This review covers a nanobody designed against a DUF3077 domain-containing protein from unclassified Pseudomonas; residues are numbered sequentially along each chain shown, not by an antibody scheme.

Target sequence: MKKLVPDPPPTSIPQPEIPGFSLINPPSTEQCEALVHALTLTVQQTYSVLLDSDPGPQRDAMAINIRLLSRMVSALADHSDLPI

Starting binder sequence: DVQLVESGGGLVQPGGSLRLSCAASGRTFIIFFTGWFRQAPGKAREFVVAISLNGITRDAVSLEGRFTISRDNAKNTVYLQINSLRPEDTAVYYCASLTFLGLDVSEFEDDVDYWGQGTLVTVSS

Here is the predicted structure of the unmutated complex.
């Protein structure tokens, strides 16, 4: 067994990364649940902003994005709940 | 697959009140919006009211606050309280789930993912 010379100054504040996934390496059940939770909160909070926004192309784009996110959450939730 | 089961319909006198229930069962699906539509005889189905998962409500302006929606997350059940019932409230009331409830009421029905089978409310003397 060799000895190493560690030099680990603690980083000031670690910045958590959102877990990555791909079609080749799909997310685990735990990763899906974490994504569903985070995206569900995002959809709910952003929807309040949508309803308070002035009419215009930015509000329309926000509505499209929320619709897409909502469908993605539903798909992720269905994937994580599928039986074996 | 989500199943929506309505209950609480029936015959009621004008001025009365009625509480409808919509219980969701089946898969553990995220249902962002649950709402109610109604269809009177010979008329198109129309939006009544909906509630989001975190309690944001949207209602049809013509209902003048007589319809109150609420949610019991522990039971996966949404309730519609109808007060000051009028004969024109006679209709089949349908529970609906939606992934998105947009800005234009005319598009709401196209965004419904699952429908209940409906419960009849009859308002007559």
């Amino acid at each position: 067994m060799k000895k190493l010379v560690p030099d680990p100054p603690p980083t000031s504040i670690p910045q958590p990364e959102i877990p990555g996934f791909s079609l080749i390496n799909p997310p685990s059940t735990e990763q899906c649940e974490a994504l569903v939770h985070a995206l569900t909160l995002t959809v709910q909070q952003t929807y309040s902003v949508l309803l308070d926004s002035d009419p215009g192309p930015q509000r329309d784009a926000m509505a499209i994005n929320i619709r897409l996110l909502s469908r993605m959450v539903s798909a992720l939730a269905d994937h994580s709940d599928l039986p074996i | 697959d989500v199943q929506l089961v309505e209950s609480g319909g029936g015959l009621v006198q004008p001025g009365g009140s009625l509480r409808l229930s919509c219980a969701a069962s089946g898969r553990t699906f995220i249902i962002f919006f649950t709402g109610w539509f109604r269809q009177a005889p010979g008329k198109a189905r129309e939006f009544v009211v909906a509630i989001s998962l975190n309690g944001i409500t949207r209602d049809a302006v013509s209902l003048e606050g007589r319809f109150t929606i609420s949610r019991d997350n522990a039971k996966n059940t949404v309730y519609l309280q109808i007060n000051s019932l009028r004969p024109e409230d006679t209709a089949v009331y349908y529970c609906a789930s939606l992934t998105f409830l947009g800005l234009d009421v005319s598009e709401f029905e196209d965004d419904v993912d699952y429908w209940g089978q409906g419960t009849l409310v009859t308002v007559s003397s």

Every structure and every outcome described here was computed by a structure prediction model; no assay has measured any of this binding.

The first candidate carried two substitutions in CDR1 of the starting design, F32L and F33V. In the incumbent, F32 sat against T40, V43, S70 and V73 of the target, while its neighbor F33 lay on Y47. Both changes kept the side chains greasy but removed an aromatic ring.

With F32L and F33V, the binder was expected to bind much less tightly, and the starting design stayed the incumbent. The model found no dependable placement for either new side chain. A likely reason is that the smaller, non-aromatic residues filled less of the space the two rings had occupied, though the pair cannot be separated.

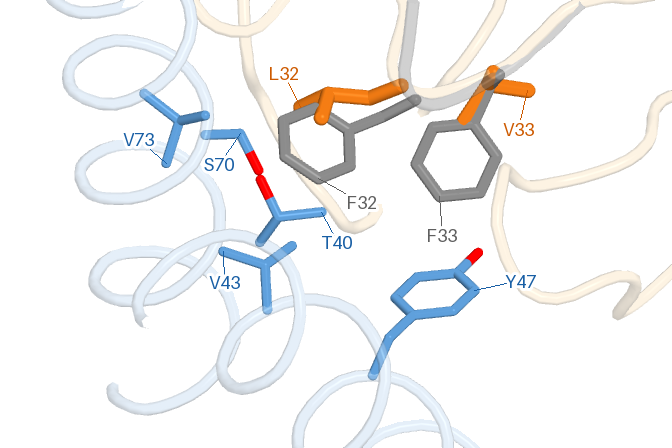
F32L and F33V in the binder, modelled onto the earlier design's pose, with the old side chains in gray, the new ones in orange and target residues including T40, V43, Y47, S70 and V73 in blue. The close-ups each come from a single predicted structure, whose polar contacts are dashed; some don't hold up in repeat predictions, and the text doesn't count them.

The second candidate combined F33L in CDR1 with R58H in CDR2. F33 rested on target Y47. R58 reached the same tyrosine with a hydrogen bond and also lay against L51.

Our calculations indicated that F33L with R58H strongly disfavored complex formation with the target, so the starting design was kept. No reliable bound arrangement emerged from which to read new contacts. Both substitutions shortened a side chain that met Y47, and weaker coverage of that tyrosine is a plausible cause; which change mattered more is unknown.

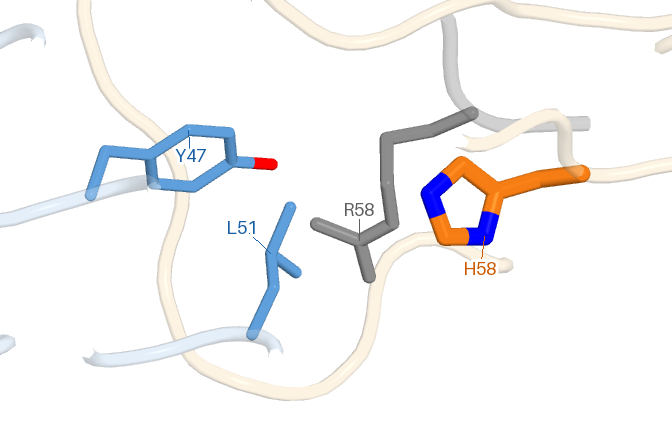
R58H in the binder, drawn with Y47 and L51 of the target.

The third candidate paired F32L with D111L in CDR3. F32 again covered T40, V43, S70 and V73. D111 formed a salt bridge with target R67, and leucine carries no charge with which to replace it.

Computed effect of F32L and D111L in the binder: weaker binding to the target, by a clear margin though not an extreme one. The incumbent did not change. The new side chains could not be placed with confidence. Loss of the negative charge opposite R67 probably contributed, but F32L changed at the same time and may share the blame.

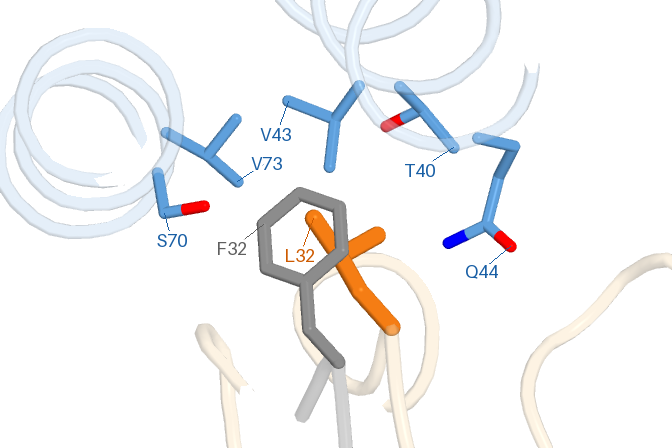
F32L in the binder, drawn with T40, V43, Q44, S70 and V73 of the target.

The fourth candidate made two small changes in CDR1, I30V and F33Y. I30 touched V36 and V73, a greasy patch on the target, and F33 lay on Y47. Valine is one carbon shorter than isoleucine; tyrosine is phenylalanine with a hydroxyl added.

With I30V and F33Y, the binder was expected to bind much less tightly, and the starting design remained the incumbent. The prediction gave no trustworthy interface for the pair. The added hydroxyl may have been poorly accommodated where F33 had been, but this is a tentative reading, since I30V came along with it.

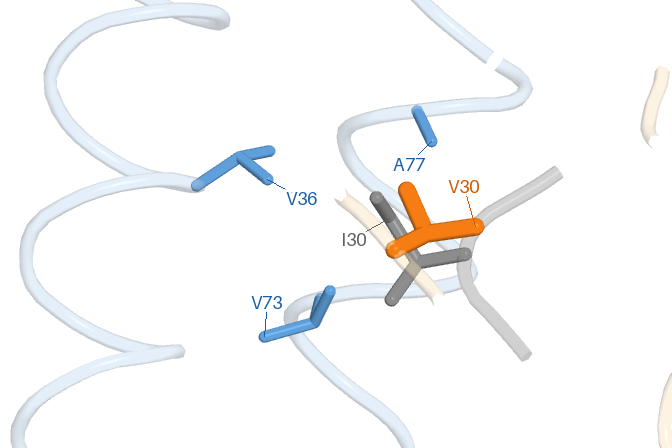
I30V in the binder, drawn with V36, V73 and A77 of the target.

The fifth candidate carried F29W and F32M in CDR1 and F100G in CDR3. F29 touched S74 and D78. F32 held its usual place over T40, V43, S70 and V73. F100 had the broadest contact of the three, meeting Y47, L50, A63, I66 and R67.

Our calculations indicated that the three substitutions together disfavored complex formation with the target, a plain loss, and the incumbent stood. W29 found new neighbors in V36, V73, A77, L82 and I84 and made a hydrogen bond to the backbone of P83, and M32 kept all of F32's contacts. G100, however, retained only a faint touch on I66, and R58 lost both Y47 and L51. Glycine has no side chain to fill the space left by F100, which probably outweighed the gains around W29.

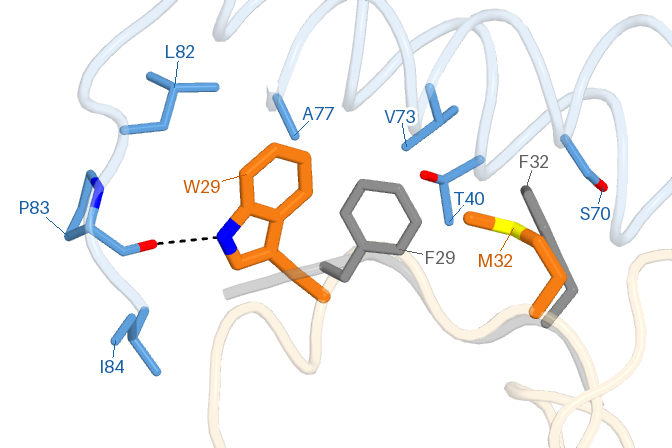
F29W and F32M in the binder, drawn with target residues including T40, S70, V73, A77, L82, P83 and I84.

The sixth candidate carried T28R and F29S in CDR1 with N54W in CDR2. T28 made only slight contact with D81, F29 lay on S74 and D78, and N54 touched Q44 alone.

Computed effect of T28R, F29S and N54W in the binder: stronger binding to the target. All three were carried forward in a new incumbent. R28 now lay against D81 and P83, while S29 kept only light contact with S74 and I84. W54 spread over V43, Q44 and Y47 and added a hydrogen bond to Q44. The larger aromatic surface at position 54 is a reasonable explanation, although the three changes were not tested apart.

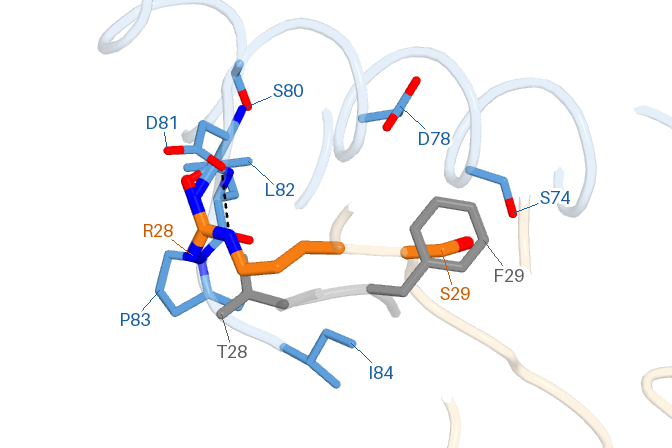
T28R and F29S in the binder, drawn with target residues including S74, D78, D81, P83 and I84.

The seventh candidate returned to the CDR1 pair with F32Y and F33N. F32 still covered T40, V43, S70 and V73; F33 now touched I66 as well as Y47. Both substitutions introduced polarity, and asparagine also gave up the ring.

With F32Y and F33N, the binder was expected to bind much less tightly, so the incumbent was unchanged. Neither new residue settled into a credible position. Placing polar groups where two greasy rings had met largely greasy target residues probably carried a cost, without showing which position paid it.

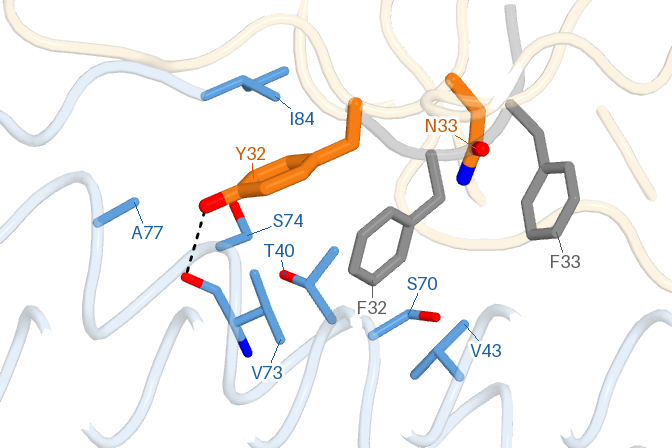
F32Y and F33N in the binder, drawn with target residues including T40, V43, S70 and V73.

The eighth candidate changed two CDR3 residues, T99Q and D111Y. T99 lay against R67, S70 and R71, and its backbone made a hydrogen bond to S70. D111 held its salt bridge with R67.

Our calculations indicated that T99Q with D111Y strongly disfavored complex formation with the target, and the incumbent held. Q99 made a hydrogen bond to R67 but lost the backbone link to S70. Y111 still lay on R67, now without a charge. Exchanging the salt bridge for uncharged contact is a likely part of the loss, together with whatever T99Q cost.

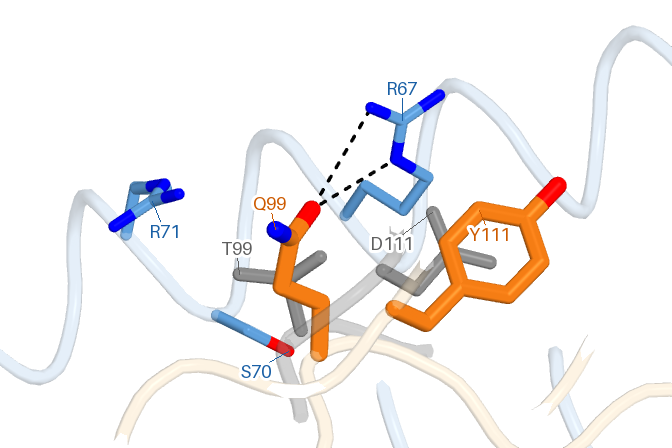
T99Q and D111Y in the binder, drawn with R67, S70 and R71 of the target.

The ninth candidate combined F32M in CDR1 with F100W and D113I in CDR3. F32 and F100 kept the broad contacts already described, and D113 formed a salt bridge with target R71.

Computed effect of F32M, F100W and D113I in the binder: much weaker binding to the target. The incumbent stayed in place. M32 lost only S70, W100 touched the same five residues as F100, and I113 had no lasting contact. D111 picked up a salt bridge with R71, and R58 regained its hydrogen bond to Y47. These contacts do not explain so large a drop.

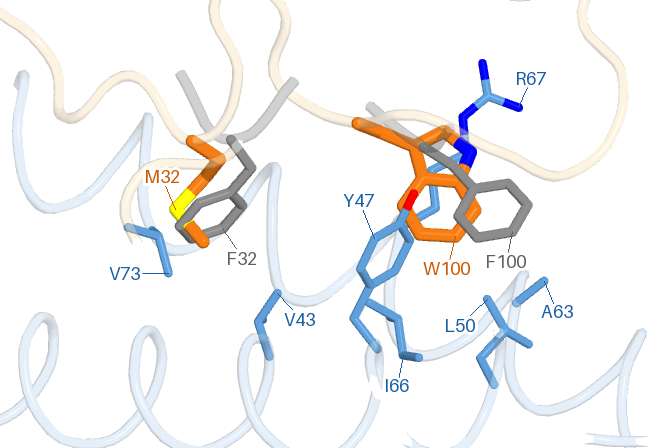
F32M and F100W in the binder, drawn with target residues including V43, Y47, L50, A63, I66, R67 and V73.

The tenth candidate carried I56E in CDR2 and D113S in CDR3. I56 lay against Y47 and L51, and D113 held the salt bridge with R71. One substitution added a negative charge; the other removed one.

With I56E and D113S, the binder was expected to bind more tightly, and both were carried forward in a new incumbent. E56 kept contact with Y47 and L51, whereas S113 only grazed R71. The contacts give no clear reason for the gain. They do suggest that the salt bridge from position 113 was dispensable in this setting.

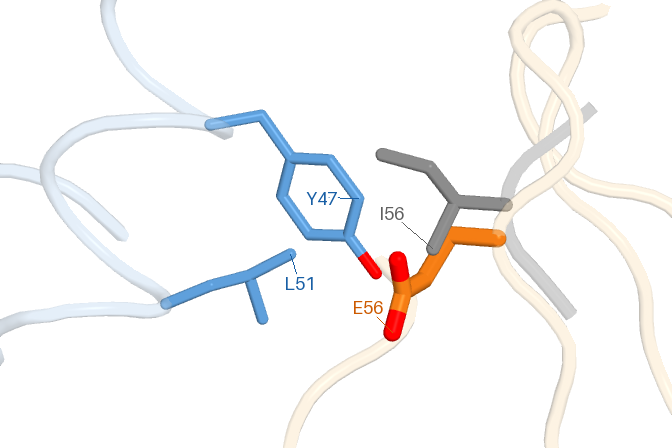
I56E in the binder, drawn with Y47 and L51 of the target.

The eleventh candidate paired W54T in CDR2 with T99H in CDR3. W54 covered V43, Q44 and Y47. T99 touched R67, S70 and R71 and held its backbone hydrogen bond to S70.

Our calculations indicated that W54T with T99H strongly disfavored complex formation with the target, leaving the incumbent as it was. T54 reached only Q44. H99 kept the backbone hydrogen bond and contact with R71, and E107 gained a salt bridge with R67, while E56 lost Y47. The small threonine probably left V43 and Y47 too exposed, though a cost from H99 cannot be excluded.

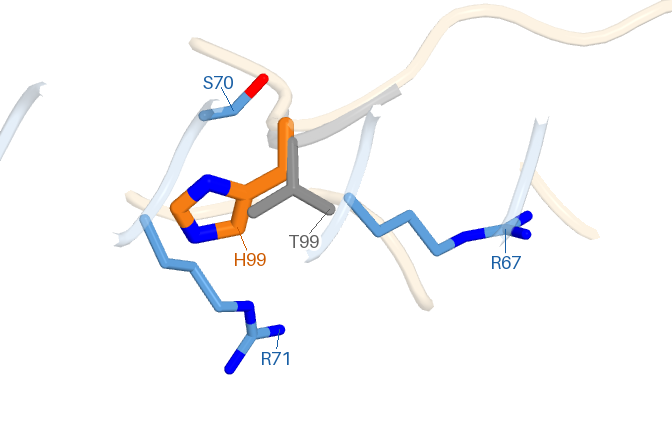
T99H in the binder, drawn with R67, S70 and R71 of the target.

The twelfth candidate carried R27N and F33W in CDR1 with L103W in CDR3. R27 formed a salt bridge with D78, F33 lay on Y47 and I66, and L103 made only light contact with L51 and R59.

Computed effect of R27N, F33W and L103W in the binder: much weaker binding to the target. The incumbent did not move. The model offered no secure position for the new side chains. Asparagine could not replace the positive charge facing D78, a probable cost, but the two added tryptophans might equally have been at fault.

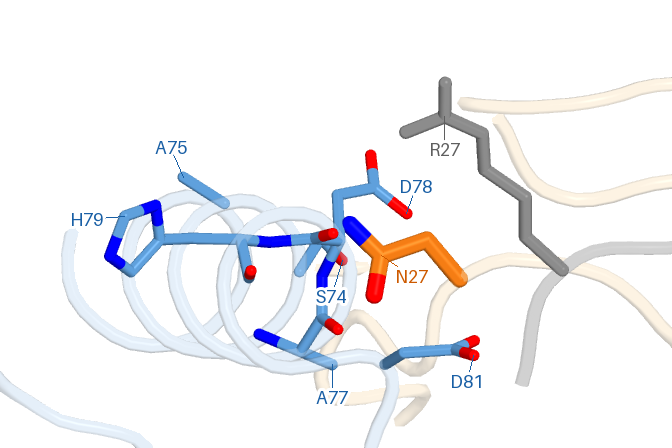
R27N in the binder, modelled onto the earlier design's pose and drawn with target residues including S74, A77, D78 and D81.

The thirteenth candidate combined W54D in CDR2 with V105T in CDR3. W54 covered V43, Q44 and Y47; V105 had no lasting contact with the target.

With W54D and V105T, the binder was expected to bind much less tightly, and the incumbent was retained. No convincing interface was available for comparison. Since V105 had not been touching the target, the likelier cause was a small, charged aspartate replacing a broad aromatic beside V43 and Y47.

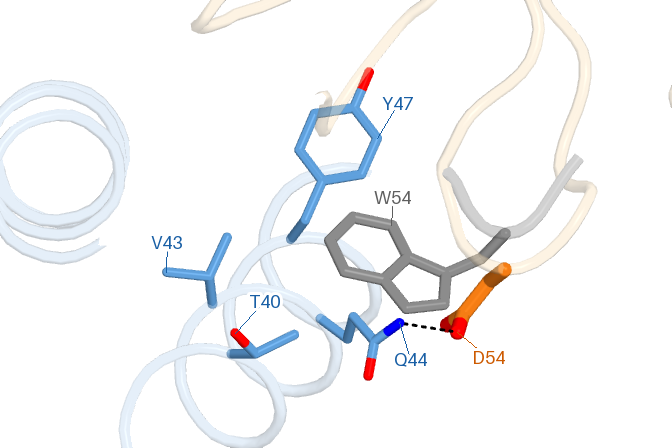
W54D in the binder, drawn with T40, V43, Q44 and Y47 of the target.

The fourteenth candidate paired I30W in CDR1 with F100E in CDR3. I30 now touched V73 alone, while F100 still met Y47, L50, A63, I66 and R67.

Our calculations indicated that I30W with F100E strongly disfavored complex formation with the target, and the incumbent remained. The prediction could not fix the new residues in place. A charged glutamate is poorly suited to the greasy L50, A63 and I66, even with R67 nearby, so F100E was probably costly; I30W may have added to the loss.

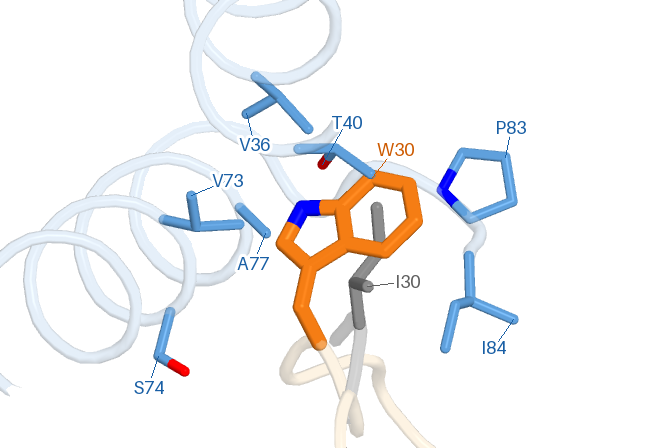
I30W in the binder, drawn with target residues including V36, T40, V73, A77, P83 and I84.

The fifteenth candidate restored two starting residues in CDR1, R28T and S29F, and added W54D in CDR2. R28 lay against I84, S29 barely met A77 and I84, and W54 covered V43, Q44 and Y47.

Computed effect of R28T, S29F and W54D in the binder: much weaker binding to the target. The incumbent was kept. The new side chains had no consistent location. Aspartate at position 54 again replaced an aromatic with a charge and is a likely contributor, but the two CDR1 reversals prevent a firm assignment.

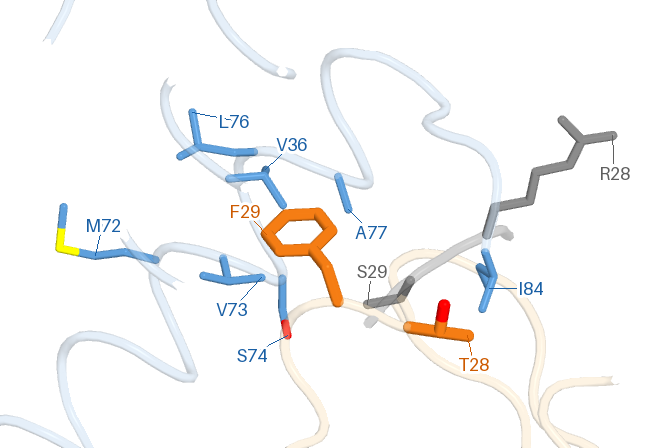
R28T and S29F in the binder, modelled onto the earlier design's pose and drawn with target residues including V36, V73, S74, A77 and I84.

The sixteenth candidate changed two CDR3 residues, L101M and L103F. L101 made a hydrogen bond to Y47 through its backbone, and L103 only lightly touched L51 and R59.

With L101M and L103F, the binder was expected to bind more tightly, so both joined the incumbent. M101 kept the backbone hydrogen bond. F103 lay firmly against L50, L51 and R59, and I30 regained V36, while D111 lost some of its contact with R67. The larger, aromatic side chain at position 103 probably helped by covering more of the two leucines, though L101M was not tested alone.

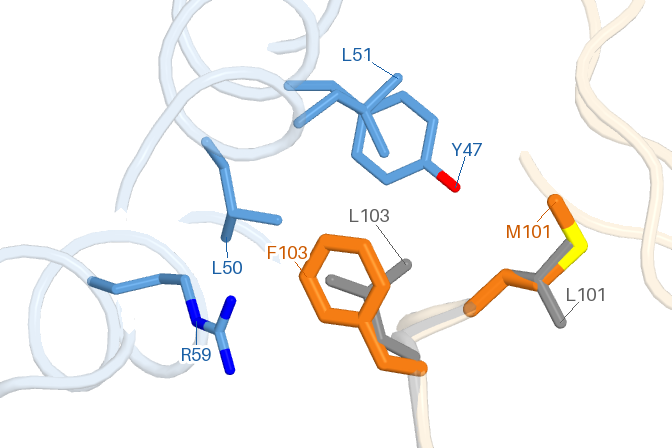
L101M and L103F in the binder, drawn with Y47, L50, L51 and R59 of the target.

The seventeenth candidate carried F32L in CDR1, R58Y in CDR2 and F100W in CDR3. F32 and F100 kept their broad contacts, while R58 now only brushed Y47 and L51.

Our calculations indicated that F32L, R58Y and F100W together strongly disfavored complex formation with the target, and the incumbent was unchanged. No stable arrangement was predicted from which to judge the new contacts. Replacing F32's ring with a smaller leucine may have opened a gap beside T40 and V43, but the individual shares remain unknown.

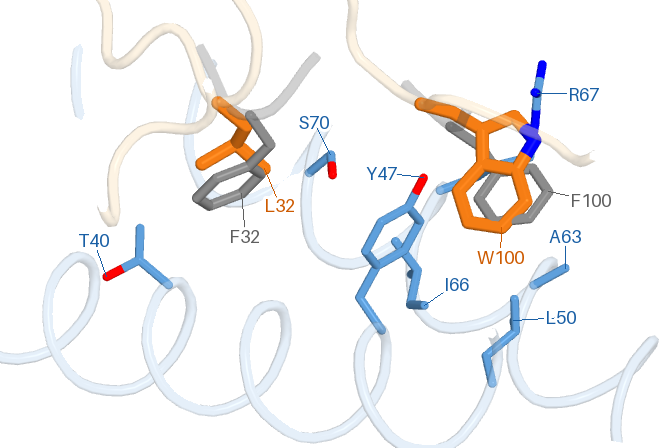
F32L and F100W in the binder, drawn with target residues including T40, Y47, L50, A63, I66, R67 and S70.

The eighteenth candidate paired F33Y in CDR1 with L53Y in CDR2. F33 lay on Y47 and I66; L53 made slight contact with T40.

Computed effect of F33Y and L53Y in the binder: much weaker binding to the target. The incumbent stood. Neither tyrosine could be positioned reliably. An extra hydroxyl near the greasy I66 may have been unwelcome, though L53Y also added bulk and polarity.

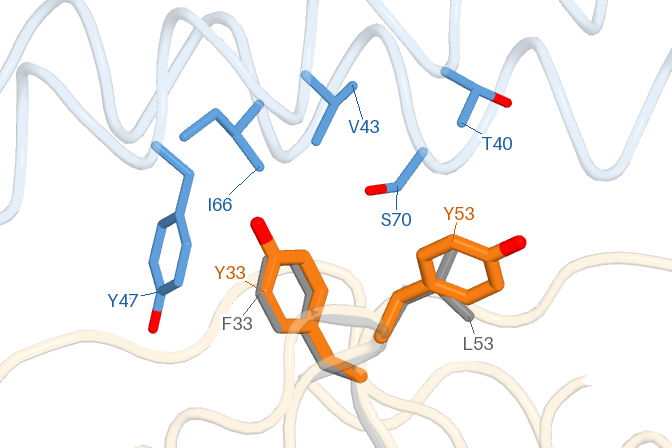
F33Y and L53Y in the binder, modelled onto the earlier design's pose and drawn with T40, V43, Y47, I66 and S70 of the target.

The best design overall was therefore the incumbent set by the sixteenth candidate, carrying T28R, F29S, N54W, I56E, L101M, L103F and D113S. It was predicted to bind far more tightly than the starting design, with a confidently modelled interface.

Final binder sequence: DVQLVESGGGLVQPGGSLRLSCAASGRRSIIFFTGWFRQAPGKAREFVVAISLWGETRDAVSLEGRFTISRDNAKNTVYLQINSLRPEDTAVYYCASLTFMGFDVSEFEDDVSYWGQGTLVTVSS

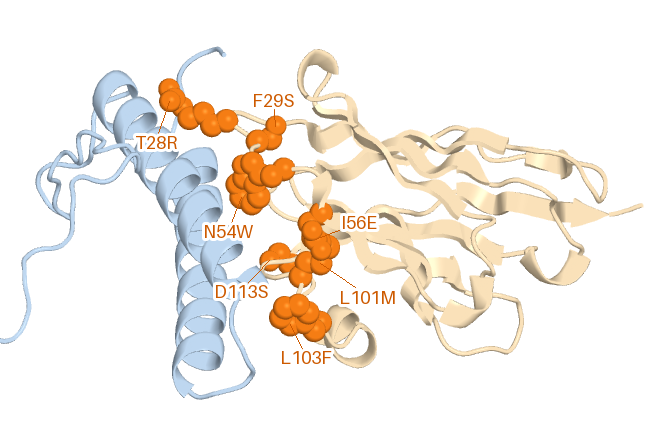
The whole final complex, with the target in pale blue, the binder in pale orange and the side chains that differ from the start as orange spheres.

The predictions favor a binder that lays a broad greasy and aromatic surface across this target's helices. F32 covers T40, V43, S70 and V73, F33 meets Y47 and I66, and F100 spans Y47, L50, A63, I66 and R67. No replacement tried at these three positions appeared in an improved design, including close relatives such as tyrosine at 32 or 33 and tryptophan at 100. Each had partners, so the case for keeping phenylalanine is consistent rather than proven. W54 and F103 extend this surface over V43 and Y47, and over L50 and L51. Threonine and aspartate at 54 both accompanied large losses, as did tryptophan at 103, so more bulk is not automatically better.

Charge appears most useful at the edges. D111 faces R67, and both uncharged replacements accompanied losses. R27 and R28 sit near the acidic D78, D81 and E33, which makes positive charge sensible there, though neither was tested alone. By contrast, the salt bridge from D113 to R71 was given up in an improved design, and E56 was accepted beside Y47 and L51.

The predictions advise against shrinking or charging the central aromatic positions, and against disturbing T99, whose backbone holds S70; both substitutions there accompanied large losses. I30 and R58 also gave no gains when changed, but their own contributions remain unresolved. Single substitutions at 28, 54, 56 and 103 would best show where the predicted improvement comes from.